The target is ribulose-phosphate 3-epimerase from Chlamydia muridarum.

Target sequence: MKKQGVLIAPSIMGADLACLGDAARNIEESGANLIHIDVMDGHFVPNITFGPGIIAAINRSTDLFLEVHAMIYTPFEFVEAFVKAGADRIIVHFEAAENLKEILDYIRKCGVQAGIAFSPETSIEFISAFIPLCDVILLMSVQPGFCGQKFIPDTIEKIRFVRQAIQTLGKEGSCLIEVDGGIDEESARACREAGADILVAASYFFKKDSINMKEKVLLLQGEEHGAK

Starting minibinder sequence: FAELQRKYRFLKREAEHLEELMDENALTNDEVEKILRNLERQAKELKERVKKDGAPEKDKRRLMRKVDRLQDMLERLRRELEARQ

Here is the predicted structure of the unmutated complex.
């Protein structure tokens, strides 16, 4: 774990979908640390988004780390396609995938990082069994599938629980805690204080207002730069 | 109604993962107890939501049978937990 602030992962789903190449470059120029790419199959969640071709297009537009959030029922079938498209990390859902340990192992054998996501109502007690198998634990702080939902406050207790579990298992620095959903200045502060390592921001990051993207990254990280 | 069917699929998958982790002895009895309580609660809540939903009765009965089978599985896993204690 580095001593600098939390990592910021803008979700490109929040961008102007007609201009994803520009969005990727703007994310990179903002000082954000990685791009979060939501892949949805319409069955696991009631929405269809981004396939490997879009991942590849984003990859051509930036050198940033690309994280694929696979909200799909058959993630194993697409691991190689995501890797070939430029994914640096692939996160699968606990509630969707069969043979989770095999899938996580396969992702790592493909040379990319593996993560597992947990929906808000899924019991956090499952998480300890997967910490050794993953580079990232993703805690959903909204129901997966749509932008614009409000942050679920119960997530804060989950972050603390997972931080303690990572510490108990001796996995600090090798397994990171990520939070996705309803991230703004207030929820980001709460997540940072609870021990989150990565924050996924969508509507907050991309909304047009008096605060530019670079300033938003700094505010989400808890830096004192917003007066500029 | 499609949201209720998705919730059922989530719970079924979670129960299957619980069963697998129990077979591997990858969870403590306290962890299994907490997971079972959460799944039992959510299955009961899902059953009530299906009863109140406006979908055709045929569709609701079909989903209700699936929820009943999930509850049977959870009861079996609970008995397995009790045998360990």
């Amino acid at each position: 774990m580095k001593k600098q602030g939390v990592l910021i992962a803008p979700s490109i789903m929040g961008a102007d979908l007609a201009c994803l190449g520009d969005a990727a470059r703007n994310i990179e120029e903002s000082g954000a640390n990685l791009i979060h790419i939501d892949v949805m199959d319409g069955h696991f969640v009631p929405n269809i988004t981004f396939g490997p071709g879009i991942i590849a297009a984003i990859n051509r537009s930036t050198d940033l780390f690309l994280e694929v959030h696979a909200m799909i029922y058959t993630p194993f079938e697409f691991v190689e396609a995501f890797v070939k498209a430029g994914a640096d990390r692939i996160i699968v859902h606990f509630e969707a995938a069969e043979n989770l340990k095999e899938i996580l192992d396969y992702i790592r054998k493909c040379g990319v990082q593996a993560g597992i996501a947990f929906s808000p109502e899924t019991s956090i007690e499952f998480i300890s069994a997967f910490i050794p198998l993953c580079d990232v634990i993703l805690l959903m702080s909204v129901q997966p599938g749509f932008c614009g939902q409000k942050f679920i406050p119960d997530t804060i207790e989950k972050i603390r629980f997972v931080r303690q579990a990572i510490q108990t298992l001796g996995k600090e620095g090798s397994c990171l805690i990520e939070v996705d959903g309803g991230i703004d200045e207030e929820s980001a502060r709460a997540c940072r204080e609870a021990g989150a390592d990565i924050l996924v921001a969508a509507s907050y990051f991309f909304k047009k207002d008096s605060i530019n993207m670079k300033e938003k990254v700094l505010l989400l990280q808890g830096e004192e730069h917003g007066a500029k | 109604f499609a949201e209720l069917q998705r919730k059922y699929r989530f719970l079924k998958r979670e129960a299957e993962h619980l069963e697998e982790l129990m077979d591997e002895n990858a969870l403590t009895n306290d962890e299994v107890e907490k997971i079972l309580r959460n799944l039992e609660r959510q299955a009961k809540e899902l059953k009530e939501r299906v009863k109140k939903d406006g979908a055709p009765e045929k569709d609701k009965r079909r989903l209700m049978r699936k929820v009943d089978r999930l509850q049977d599985m959870l009861e079996r896993l609970r008995r397995e937990l009790e045998a360990r204690q």

Every structure and binding outcome here is a computational prediction, not a measurement.

## Leu18 to Trp

The Leu18 to Trp mutation is worth a look, because it sharply impairs predicted binding. In the starting binder, Leu18 sits on the first helix and rests against the target's Phe126. With tryptophan there, the binder has no reliable modelled placement, so there are no new contacts to inspect. The large indole ring may simply not fit. The starting design remains the incumbent.

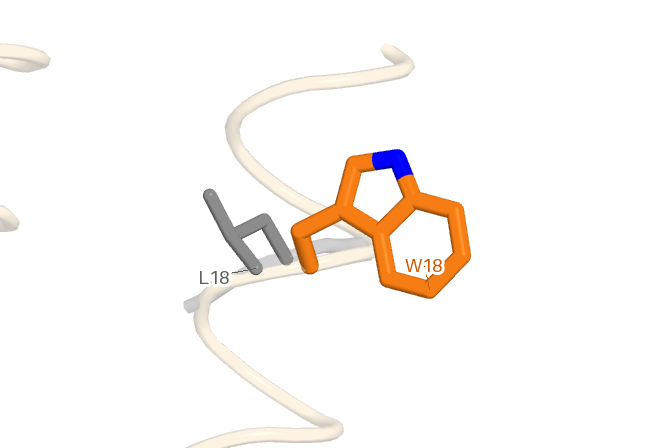
Leu18 to Trp, with the old binder overlaid on the new pose; old side chains are gray, new ones orange and target residues, where drawn, blue. These views use one predicted model apiece and draw its polar contacts as dashes; the text goes by what most predictions agree on, which may be fewer bonds.

## Leu18 to Met and Ile35 to Tyr

For the modelled complex, pairing Leu18 to Met with Ile35 to Tyr greatly reduces affinity. Ile35, on the binder's second helix, lies against the target's Ser123, Glu125 and Phe126, sharing that last residue with Leu18. Again, no trustworthy pose emerges. Disturbed packing around Phe126 is a plausible cause, though neither mutation can be blamed individually. Both are discarded.

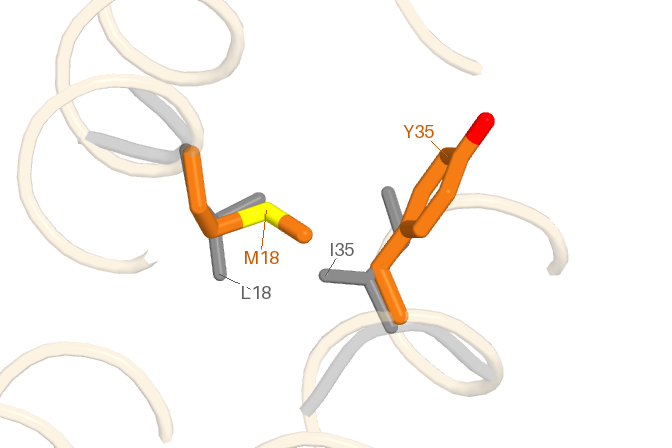
Leu18 to Met and Ile35 to Tyr, with the old binder overlaid on the new pose.

## Arg37 to Asn

The Arg37 to Asn variant is a keeper: it is predicted to bind better. Neither side chain at this second-helix position makes lasting contact with the target. Elsewhere, the binder's Arg9 gains a hydrogen bond to the backbone of target His43, but nothing at the mutated site explains the improvement. This variant becomes the incumbent.

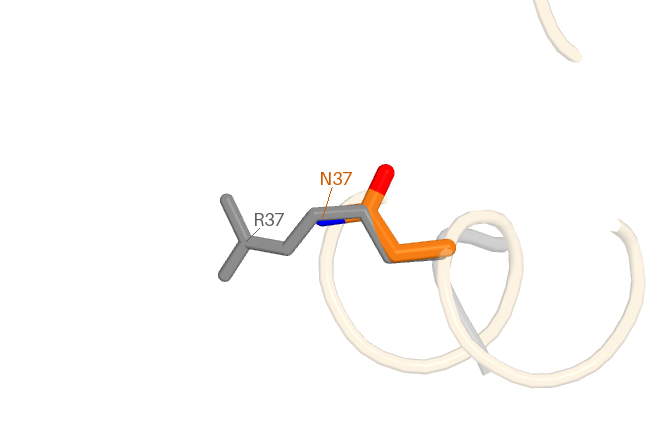
Arg37 to Asn, with no target residue near enough to draw.

## His17 to Phe and Gln42 to His

Combining His17 to Phe with Gln42 to His deserves attention, because it severely weakens predicted binding. His17, on the binder's first helix, hydrogen-bonds to the backbone of target Phe94 and Ala97 while touching Phe94, Glu98 and Leu100. Phenylalanine cannot make those bonds. It stays against Phe94 but otherwise meets the target's Lys101, Phe126, Ala129 and Phe130.

On the second helix, His42 trades glutamine's hydrogen bond to the backbone of target Glu121 for simple packing. Among other shifts, binder Lys7 loses its salt bridge to Glu121. This variant alone cannot separate the two mutations, and neither is kept.

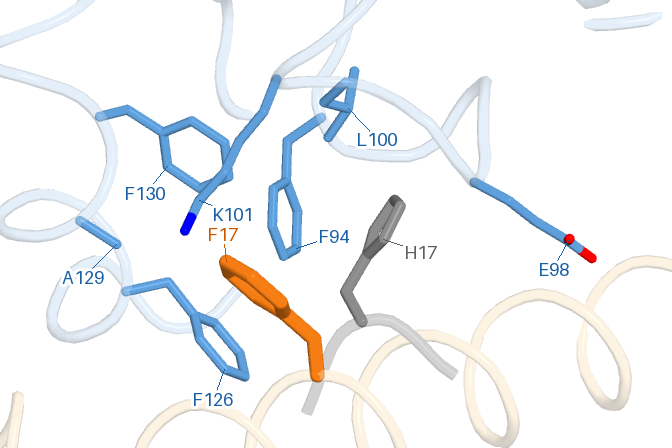
His17 to Phe among target Phe94, Glu98, Leu100, Lys101, Phe126, Ala129 and Phe130.

## Gln42 to His

In the computed complex, Gln42 to His alone is roughly affinity-neutral. Histidine again leans on target Glu121 without the backbone hydrogen bond, so that bond appears dispensable. This points to His17 to Phe, alone or through the combination, as the source of the previous loss. Hydrophobic contact probably cannot replace His17's bonds to the target backbone. The incumbent stands.

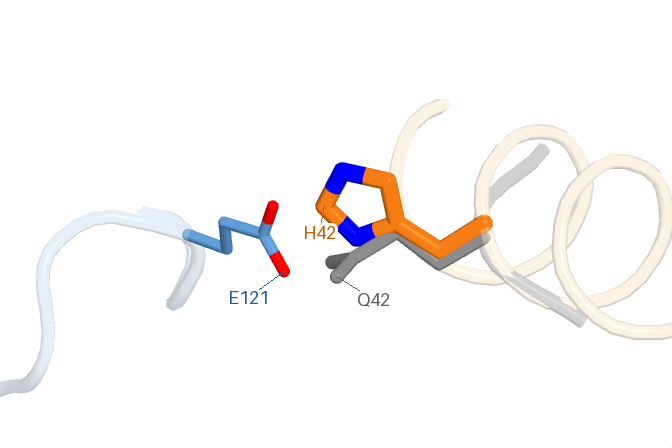
Gln42 to His beside target Glu121.

## Asn38 to Leu

The Asn38 to Leu variant brings no real gain or loss in predicted binding. On the binder's second helix, Asn38 hydrogen-bonds to the target's Ser123 and the backbone of Glu121. Leucine gives up both bonds and nestles against Ser123. Its packing may compensate, or these bonds may offer little over bonds to water. The incumbent keeps Asn38.

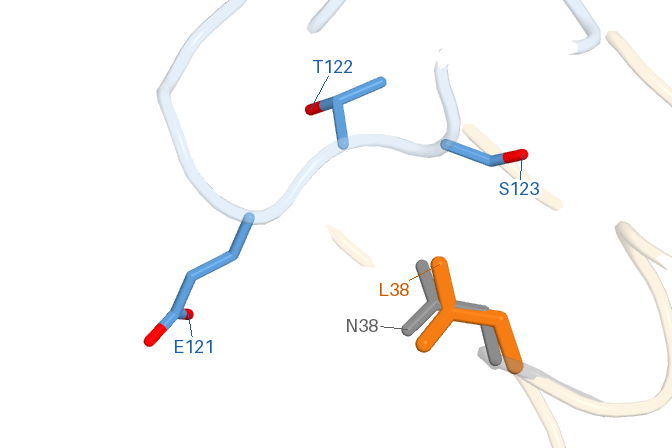
Asn38 to Leu with target Glu121, Thr122 and Ser123.

## Glu14 to Gln

Glu14 to Gln is worth examining, because it greatly improves predicted binding. Glu14, on the binder's first helix, fits against target Phe94, Thr122 and Phe126 and hydrogen-bonds to Thr122, but it also holds a negative charge near the target's Glu95.

Glutamine is almost the same shape and uncharged. It keeps the packing and adds contact with Glu95, although the Thr122 bond disappears. The likely benefit is relief from repulsion, along with a smaller cost for tucking a neutral group beside aromatic rings. Gln14 joins Asn37 in the new incumbent.

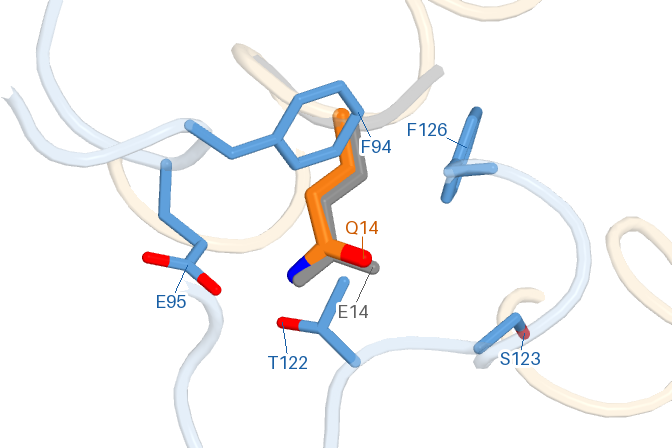
Glu14 to Gln with target Phe94, Glu95, Thr122, Ser123 and Phe126.

## Phe10 to Arg

For the binder on its target, Phe10 to Arg leaves computed affinity about level. The first-helix phenylalanine contacts the target's Phe44, Glu95 and Ser119. Arginine retains the Phe44 and Glu95 contacts and forms a salt bridge with target Glu121. An aromatic ring seems unnecessary here, and the new charge pair brings no net benefit, so the incumbent is unchanged.

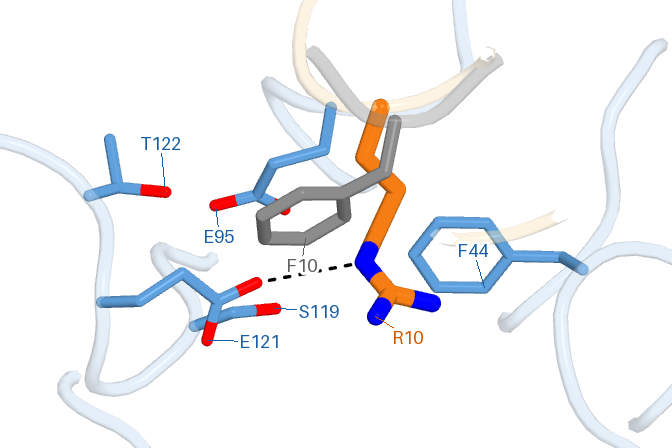
Phe10 to Arg with target Phe44, Glu95, Ser119, Glu121 and Thr122.

## Arg13 to Ile

The Arg13 to Ile variant is a draw, with predicted binding much as before. From the first helix, Arg13 lies along target Glu95, Ala96 and Glu98, hydrogen-bonding to the Ala96 backbone and forming a salt bridge with Glu98. Isoleucine preserves only the packing with Glu95 and Ala96. Those polar interactions apparently matter less than they look, at least in this design. Arg13 stays.

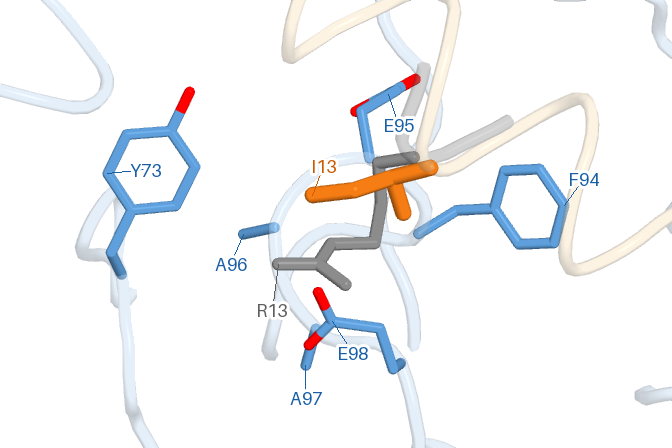
Arg13 to Ile with target Tyr73 and the stretch from Phe94 to Glu98.

## Arg9 to Ile

Arg9 to Ile merits a look, because it hardly moves predicted binding. Both side chains reach from the first helix to the target's Tyr73, suggesting that this contact has no need of a positive charge. The mutation is not carried forward.

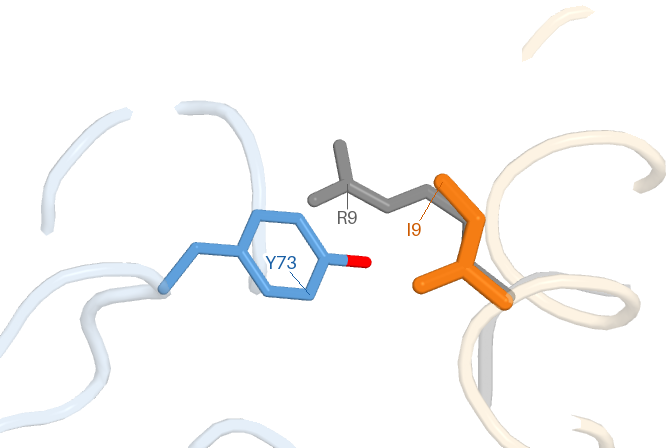
Arg9 to Ile beside target Tyr73.

## Glu24 to Gln

Within the modelled complex, Glu24 to Gln is an essentially affinity-neutral change. Glu24, on the first helix, forms a salt bridge with target Lys101, and glutamine replaces it with a hydrogen bond. A neutral polar partner seems to serve this lysine about as well. The incumbent retains Glu24.

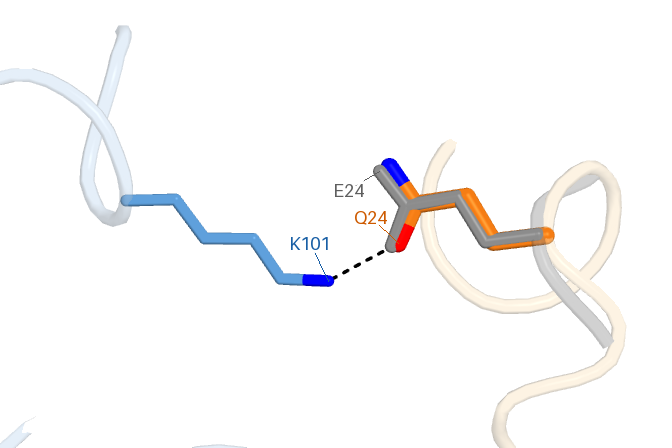
Glu24 to Gln beside target Lys101.

## Leu46 to Thr

The Leu46 to Thr variant is expected to bind about as well as the incumbent: no gain, no loss. Neither residue at this second-helix site consistently reaches the target, which may be why a smaller, more polar side chain is tolerated. Leu46 remains.

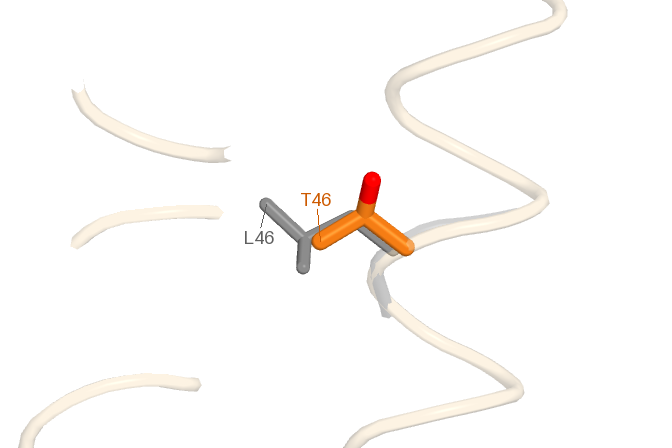
Leu46 to Thr, with no target residue near enough to draw.

## Arg9 to His and Phe10 to Ser

Arg9 to His with Phe10 to Ser is worth a look, because the pair slightly improves predicted binding. Both first-helix positions lose packing: His9 only grazes target Tyr73 and Glu95, while Ser10 just brushes Glu95.

The binder's Arg6 gains a hydrogen bond to the backbone of target His43. However, that bond also appears in the neutral Phe10 to Arg and Arg9 to Ile variants, so the contacts leave this small gain unexplained. Neither mutation can take sole credit, and both enter the incumbent.

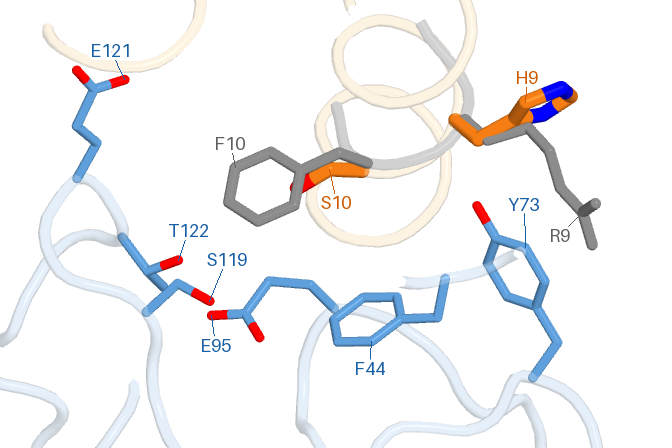
Arg9 to His and Phe10 to Ser with target Phe44, Tyr73, Glu95, Ser119, Glu121 and Thr122.

## Arg13 to Ile and Leu46 to Val

For the computed complex, Arg13 to Ile with Leu46 to Val slightly reduces affinity. Ile13 touches target Glu95 and Glu98 but lacks arginine's salt bridge and backbone bond, while Val46, like leucine, has no persistent target contact. The binder's Lys7 also loses its salt bridge to target Glu121, and binder Glu16 ends up near the like-charged target Glu98.

Since Arg13 to Ile is neutral on the earlier incumbent, the dip could reflect the valine, the altered neighbours at binder positions 9 and 10, or a combination. Neither mutation is adopted.

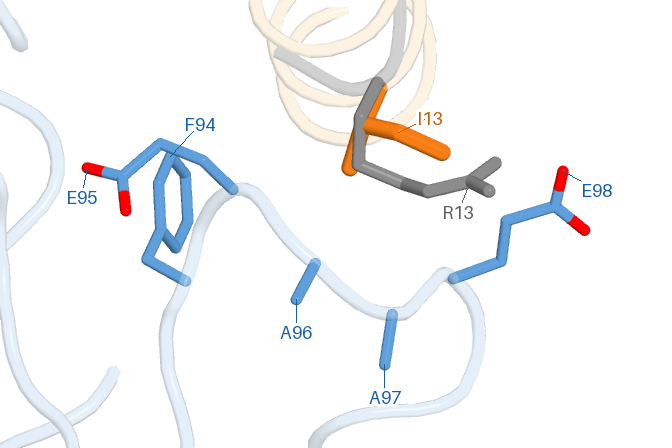
Arg13 to Ile with target Phe94, Glu95, Ala96, Ala97 and Glu98.

## The final design

The best design carries Arg9 to His, Phe10 to Ser, Glu14 to Gln and Arg37 to Asn. It is predicted to bind far better than the starting binder, through a confidently modelled interface.

Final sequence: FAELQRKYHSLKRQAEHLEELMDENALTNDEVEKILNNLERQAKELKERVKKDGAPEKDKRRLMRKVDRLQDMLERLRRELEARQ

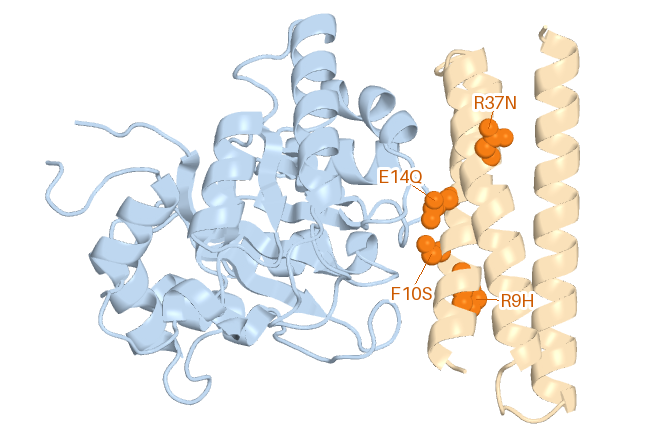
The whole final complex, with the target pale blue, the binder pale orange and side chains that differ from the start as orange spheres.

## What this target wants

Most clearly, the predictions favor a neutral amide at binder position 14, against the target's Phe94, Glu95, Thr122 and Phe126. They also favor keeping the binder's aliphatic Leu18 and Ile35 against target Phe126, and its His17 bonded to the backbone of target Phe94 and Ala97. The evidence for positions 17 and 35 comes only from paired mutations.

Binder positions 9, 10, 24, 38 and 42 are more forgiving, with a slight preference for His9 and Ser10 together. Arginine is the cautious choice at 13, and asparagine is favored at 37 for reasons the contacts do not reveal.

The predictions argue against a negative charge at binder position 14, bulky aromatic replacements around target Phe126 and, probably, exchanging binder His17's hydrogen bonds for a purely hydrophobic ring.